Side-chain changes in a minibinder against TusD

The target is the sulfurtransferase complex subunit TusD from Thalassotalea.

Target sequence: MKTIAVMITSSPLSNLTATSIALVEQLAARYDTEVIGVFFYQEGALNASASTAIPADEYQTIKQWQTLHQAHSIPLHLCITAAEKRGLSDDWQDSTNILPEFTVSGLGEFVSLYSAADQVIQL

Starting binder sequence: GKLEKIEKLVEEDYSIDFFSVAKMLLEAGLVDEKEVKEAVRIMIEVLYDEIQKEGNVSEELVEKVFFKVLKEFLKKVKEKKLNQ

Structure prediction before any mutation:
């Protein structure tokens, strides 16, 4: 079993994100690989936004991340610094604008993920 | 025809996204969802193999894999149409 961590730095509107989702899905479906976590940094933090409205006729990247988490129990780690810089917060006024499938995480969680994984793939 | 327009777009835009082309083919009735799913599976399999060889992922690597697999996918669609 090869453990893989995936780091996402591209926004939900990037074509690269659609590729990343398909990659994570196929790696999770393989018998010889396990995706132990996905970490969202830089523009990738926007994938966790409850406020993003993707038109219905476009690829639903954010919904696909939610489905992956729900189907495979893959941890989705949202970098707290990247999130705050982009207006994402657990205390956004009197609620949160971060989707519930994402776990707000710090650099320590990334280092732990990087150290635990046999391979790290950054997209 | 619709297929020839899609083929021309692919030749003219090297960076065109695989998923966008697959969607165009699906909406044009040239492929079904099962065929698209198989094409995506192959594309990701090739990409994963290339990642293992190179050790890193870049936009250039993804585009290279897209172009290679997309050309083969369009060839299969064209052959299917000729057999109808």

No experiment stands behind the structures or binding outcomes described here; all are computed predictions.

The first mutant combines I44S and I51V in the binder's third helix. Ile44 lies against target Ala22, Leu23 and Gln26, and Ile51 against target Ile121. Predicted affinity decreases relative to the starting design, which remains the parent. No reliable binding arrangement emerges, and the effects of the two changes cannot be separated.

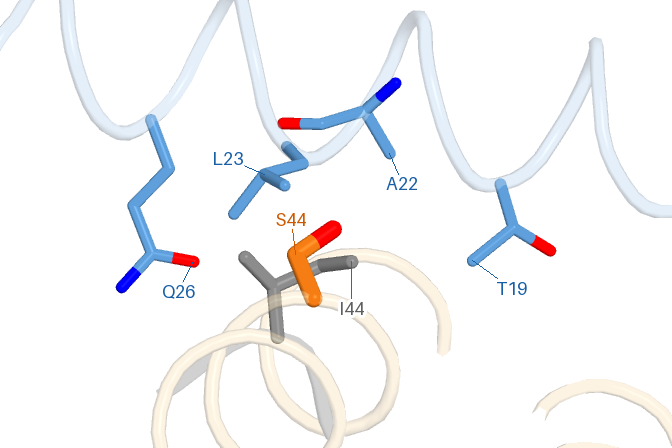
I44S beside target Thr19, Ala22, Leu23 and Gln26, with the old side chain in gray, the new one in orange and target residues in blue. Dashes in these pictures mark polar contacts in a single prediction; the discussion ignores those that don't recur across predictions.

F19E and V62Q replace binder Phe19, which rests on target Ala18 and Thr19 from the second helix, and binder Val62, which meets target Leu16 from the fourth. The pair is predicted to be unfavorable and is dropped. The mutant cannot be placed with confidence, plausibly because polar groups now face largely nonpolar surface.

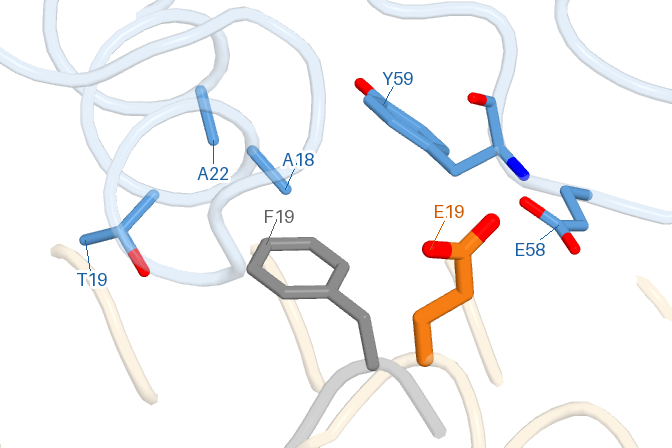
F19E laid onto the parent's pose, near target Ala18, Thr19, Glu58 and Tyr59.

Next come V40E and F66K. Binder Val40, in the third helix, only grazes target Ala22 and Gln26, while Phe66, in the fourth, leans on target Thr19. In the prediction this mutant beats the parent on binding, and it becomes the new parent. Glu40 lies against target Ala22 and makes a backbone hydrogen bond with target Gln26, despite the like charge of target Glu25 nearby. Lys66 just brushes the target. Elsewhere, binder Lys37 gains a salt bridge to target Glu25, and binder Phe19 trades target Thr19 for Tyr59. The benefit may come partly from this resettling.

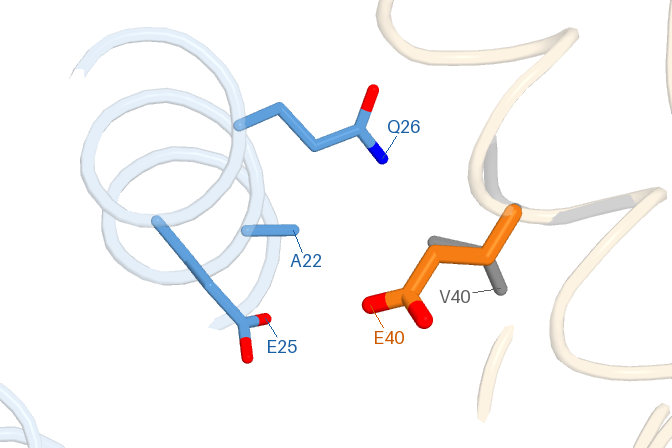
V40E beside target Ala22, Glu25 and Gln26.

F19A removes the binder ring that now touches target Ala18 and Tyr59. It renders the modelled binder less sticky toward the target and is not kept. Ala19 holds no lasting contact, probably because a methyl group cannot reach the surface that the ring covered.

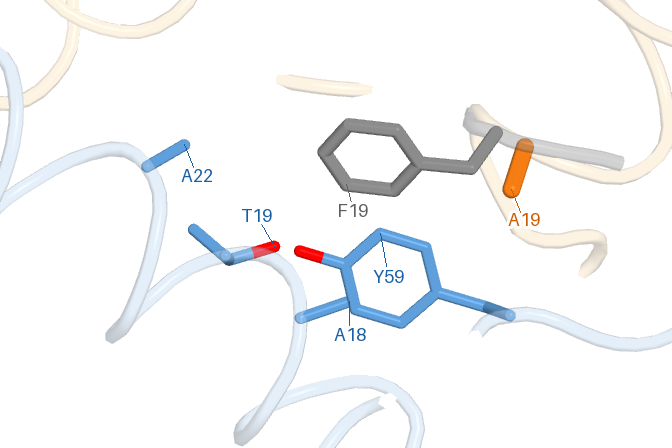
F19A near target Ala18, Thr19, Ala22 and Tyr59.

L47M alters a third-helix residue that only skims target Thr19. Once it is introduced, the design is predicted to be a weaker binder, so Leu47 stays. Methionine makes the same marginal contact, but binder Ser15 loses a backbone hydrogen bond with target Asn15, and binder Val62 leaves target Thr19. The effect may be indirect, through the packing of the binder's helices.

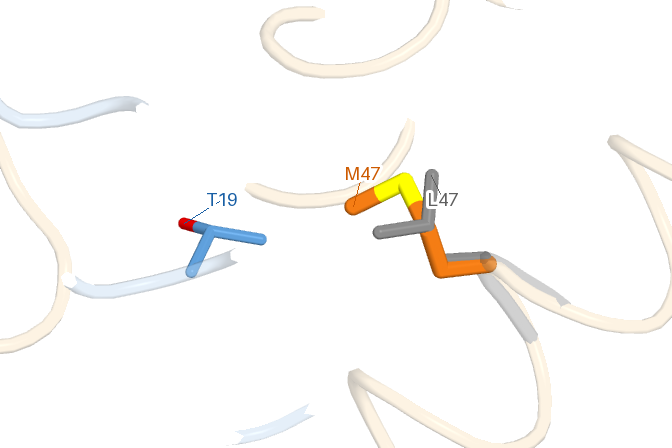
L47M beside target Thr19.

F19D is paired with Q52M. Binder Phe19 covers target Ala18 and Tyr59, and Gln52, in the third helix, hydrogen-bonds to target Lys2 and Gln119. The thing to know about this pair is that it greatly weakens the predicted interaction, so it is discarded. No dependable pose is found. Aspartate puts a charge where a ring was, and methionine cannot reproduce an amide's hydrogen bonds; either could be responsible.

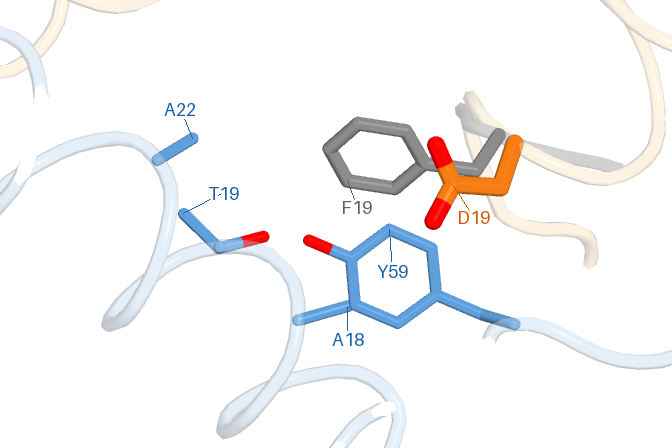
F19D laid onto the parent's pose, near target Ala18, Thr19, Ala22 and Tyr59.

R41E and V57L change binder Arg41, which lies along target Gln26 from the third helix, and binder Val57, a loop residue against target Ile121 and Leu123. Computed affinity decreases sharply, and the parent stands. The binder's placement becomes uncertain, leaving no contacts to show whether the reversed charge or the longer loop side chain is at fault.

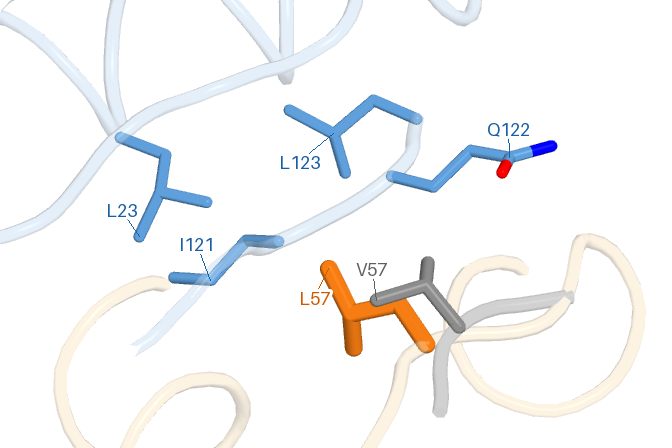
V57L near target Leu23, Ile121, Gln122 and Leu123.

F19H gives the binder a different ring against target Ala18 and Tyr59. The change is computed to be favorable and is carried forward. His19 keeps both contacts. Since alanine loses them, and both mutants with an acid here fared poorly, a flat ring seems to matter; a smaller, more polar one may better suit a patch bordered by polar groups.

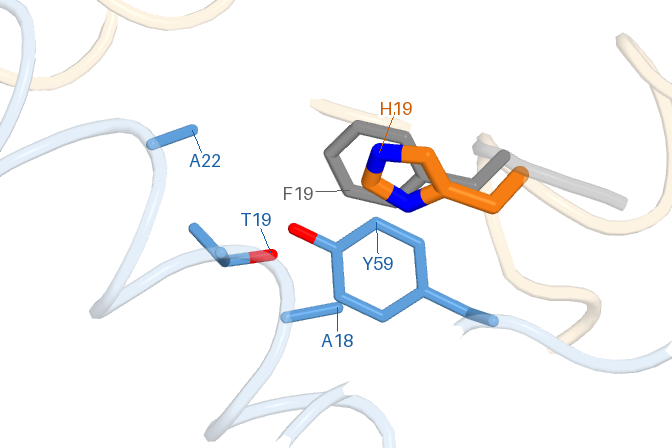
F19H beside target Ala18, Thr19, Ala22 and Tyr59.

E40V and V57Y follow. Binder Glu40 engages target Ala22 and Gln26, and binder Val57 now sits against target Gln122 and Leu123. Against the parent, the mutant likely loses on binding by a wide margin, and it is set aside. Val40 makes only glancing contact. Tyr57 adds target Ile121 and a hydrogen bond to the backbone of target Gln122. These gains apparently do not offset the loss of the glutamate, the added bulk in the loop, or both.

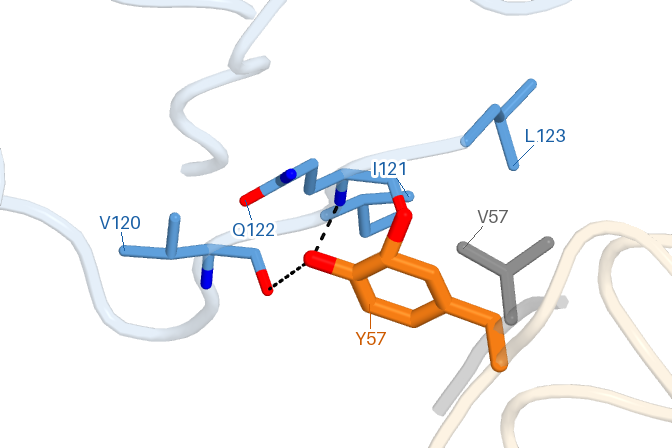
V57Y beside target Val120, Ile121, Gln122 and Leu123.

V46I lengthens a third-helix side chain that has no persistent contact with the target. The modelled binder is about as sticky as before, and the parent is retained. Ile46 also stays clear of the target, so its extra carbon presumably has nothing to contribute there.

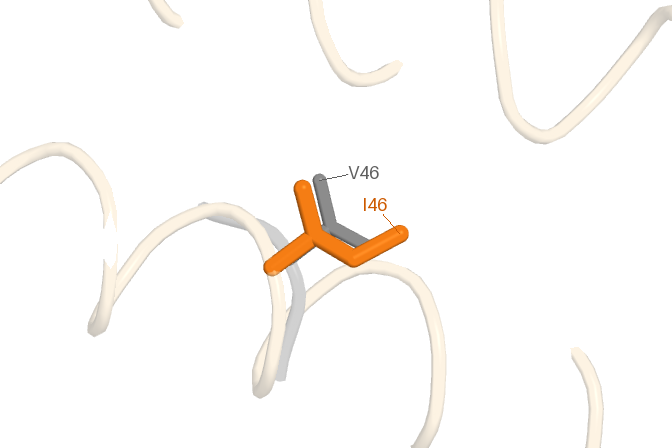
V46I, with no target residue close enough to be drawn.

Y48R replaces the third-helix tyrosine that lies against target Ile4, Leu27 and Arg30. With it, the design is expected to become a much weaker binder, so Tyr48 stays. No convincing complex forms. Arginine probably substitutes poorly for a ring on this hydrophobic patch, and it would bring positive charge close to target Arg30.

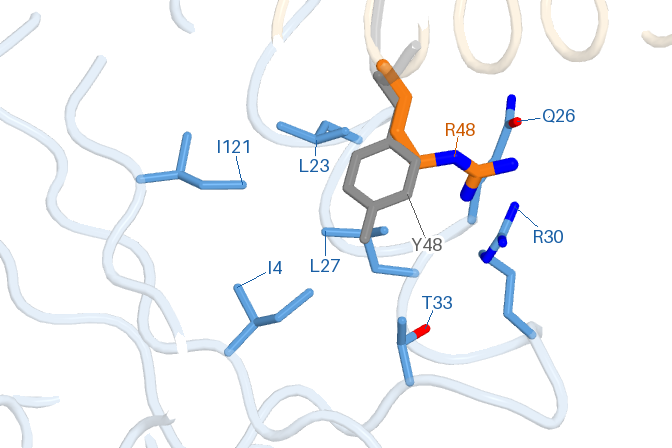
Y48R laid onto the parent's pose, near target Ile4, Leu27, Arg30, Thr33 and Ile121.

I44L swaps one isomer for another where the binder meets target Ala22, Leu23 and Gln26. It greatly weakens the predicted interaction and is rejected. Leu44 touches the same three residues, yet binder Glu40, one turn away, loses its contacts with target Ala22 and Gln26. Leucine branches farther from the backbone and may hold the two helices apart.

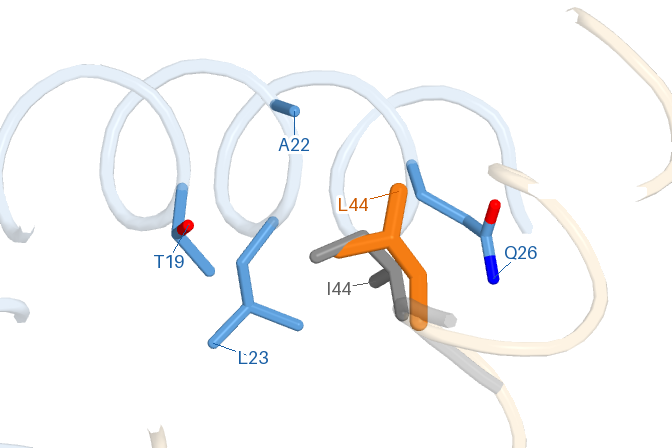
I44L beside target Thr19, Ala22, Leu23 and Gln26.

V57F puts a ring in the binder loop, where valine touches target Gln122 and Leu123. Predicted affinity decreases, and Val57 is kept. Phe57 retains both contacts and adds target Leu16 and Ile121, so lost contacts do not explain the result. All three mutants with a larger residue here fall behind, suggesting that the loop accommodates bulk poorly.

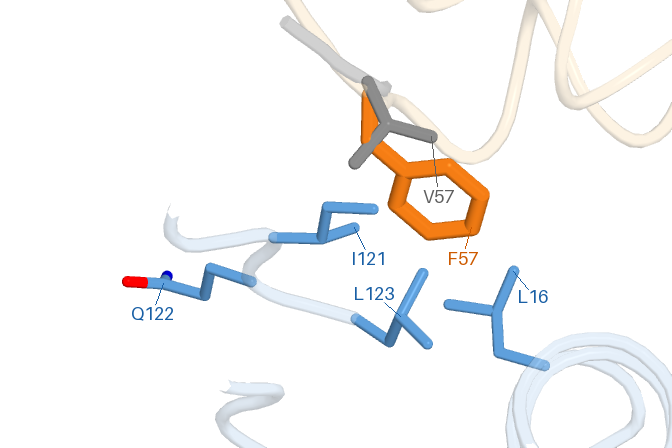
V57F beside target Leu16, Ile121, Gln122 and Leu123.

V62I enlarges the binder residue that rests on target Leu16 and Thr19. The calculation shows essentially no effect, and the parent is unchanged. Ile62 keeps the Leu16 contact but not the one with Thr19, which suggests that either branched hydrophobic residue serves.

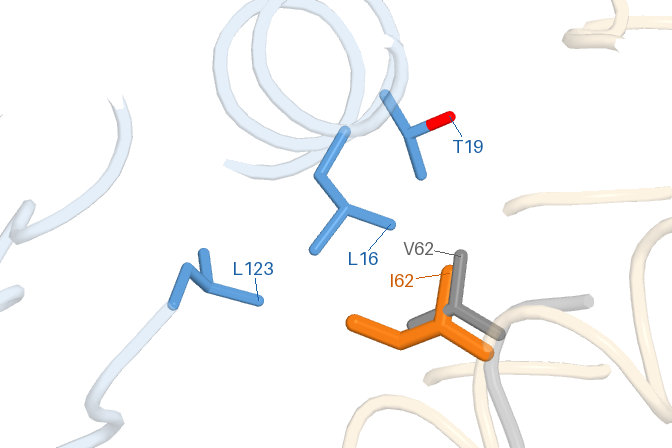
V62I near target Leu16, Thr19 and Leu123.

K66F restores the starting residue where binder Lys66 has no stable target contact in the current parent. This mutant likely loses heavily on binding and is not adopted. Phe66 makes no stable contact either, so the contacts offer no explanation. The reversal does imply that lysine contributed to the earlier gain from V40E and K66's introduction together.

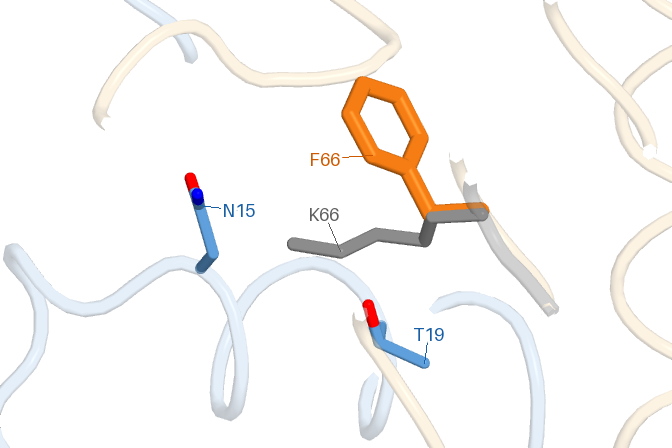
K66F near target Asn15 and Thr19.

E27K and I44A are made together. Binder Glu27, in the second helix, has no lasting partner on the target, while Ile44 presses on target Ala22, Leu23 and Gln26. The pair renders the modelled binder far stickier and becomes the parent. Lys27 forms a salt bridge with target Asp57, and Ala44 still meets target Ala22 and Gln26. Binder Asp17 gains a hydrogen bond to target Asn15, while binder His19 leaves target Tyr59, touches Asn15 and hydrogen-bonds to the backbone of target Thr19. The charge reversal suits an acidic target loop, and alanine may let the helices draw closer, although neither change is tested alone. Serine is also small, but its polarity or the accompanying I51V may have cost the first mutant.

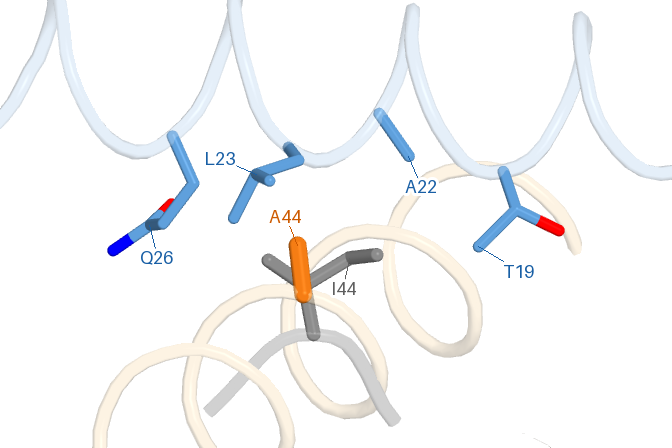
I44A beside target Thr19, Ala22, Leu23 and Gln26.

D17S and A44F alter binder Asp17, a loop residue that touches and hydrogen-bonds to target Asn15, and binder Ala44, which faces target Ala22 and Gln26. Once they are introduced, the design is predicted to be a much weaker binder, and both are dropped. No trustworthy pose results. A phenyl ring may not fit between the helices, though losing the aspartate could also matter.

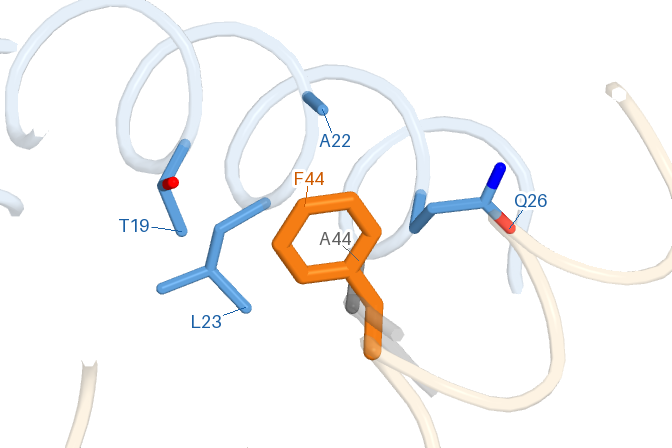
A44F near target Thr19, Ala22, Leu23 and Gln26.

K27R and K37Q change two binder lysines. Lys27 pairs with target Asp57, and Lys37, in the third helix, pairs with target Glu25 and hydrogen-bonds to target Gln64. Together the changes greatly weaken the computed interaction, so both lysines stay. Arg27 preserves its salt bridge, but Gln37 holds on to neither partner. Binder Lys23 also loses its bridge to target Glu58, and binder Leu47 and Val57 come away from target Leu123. Removing the charge at position 37 is a plausible cause, though arginine may share the blame.

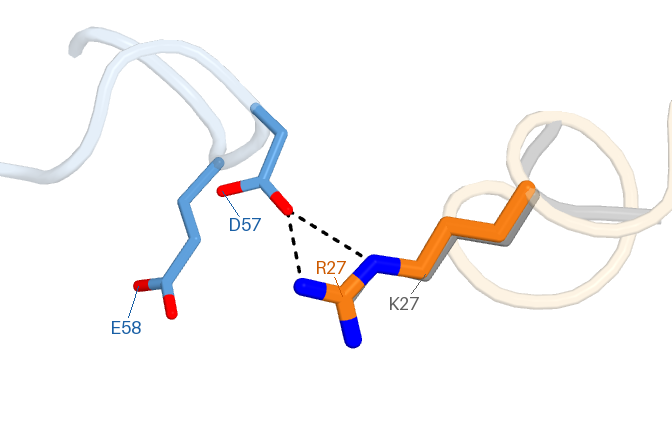
K27R beside target Asp57 and Glu58.

Y48R is combined with Q52S. In this parent, binder Tyr48 spans target Ile4, Leu27, Arg30, Thr33 and Ile121, and binder Gln52 hydrogen-bonds to target Lys2 and Gln119. Predicted affinity decreases steeply, and the parent is retained. The mutant docks differently, with Arg48 hydrogen-bonding to target Thr19 and the backbone of target Asn15, and Ser52 finding no regular partner. Together with the earlier Y48R result, this suggests that the tyrosine anchors the original pose.

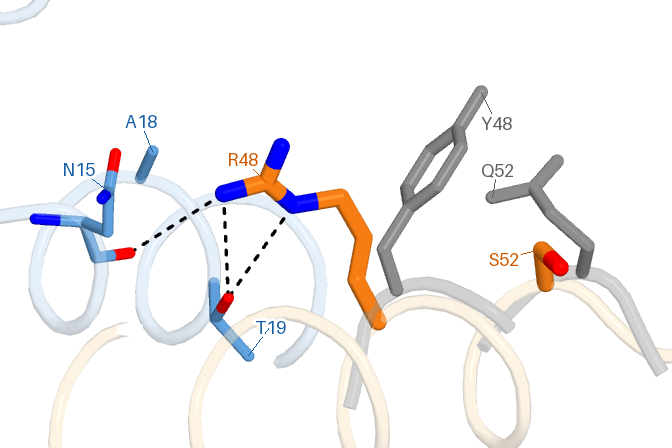
Y48R and Q52S, with the old binder laid onto the new pose, near target Asn15, Ala18 and Thr19.

The best design overall carries F19H, E27K, V40E, I44A and F66K. It is predicted to bind far better than the starting design, with a confidently modelled interface.

Final binder sequence: GKLEKIEKLVEEDYSIDFHSVAKMLLKAGLVDEKEVKEAERIMAEVLYDEIQKEGNVSEELVEKVKFKVLKEFLKKVKEKKLNQ

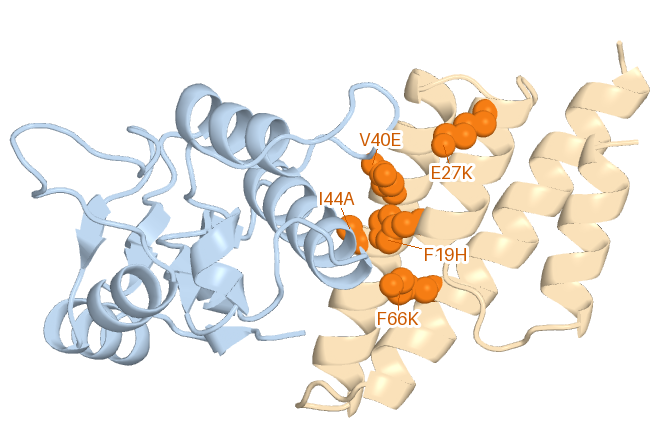
The final complex, with the target in pale blue, the binder in pale orange and side chains that differ from the start as orange spheres.

The predictions favor a binder whose third helix lays Tyr48 on the patch around target Ile4, Leu27 and Ile121, with binder Gln52 hydrogen-bonding to target Lys2 and Gln119. Compact nonpolar residues complete the fit: binder Ala44 against target Ala22 and Gln26, Leu47 and Val57 against target Leu123, and valine or isoleucine at binder position 62. Position 19 does best with a ring, preferably histidine, over target Ala18 and Thr19, while binder Asp17 and Ser20 hydrogen-bond to target Asn15.

Around this core, the predictions favor binder lysines at 23, 27 and 37, facing target Glu58, Asp57 and Glu25 respectively, and binder Glu45 opposite target Arg30. They also favor keeping Lys66 and Glu40, although the latter is never tested alone. They disfavor arginine at 48, alanine or an acid at 19, methionine at 47, phenylalanine at 66, leucine or a bulky ring at 44, and larger side chains at 57, even when these touch more of the target.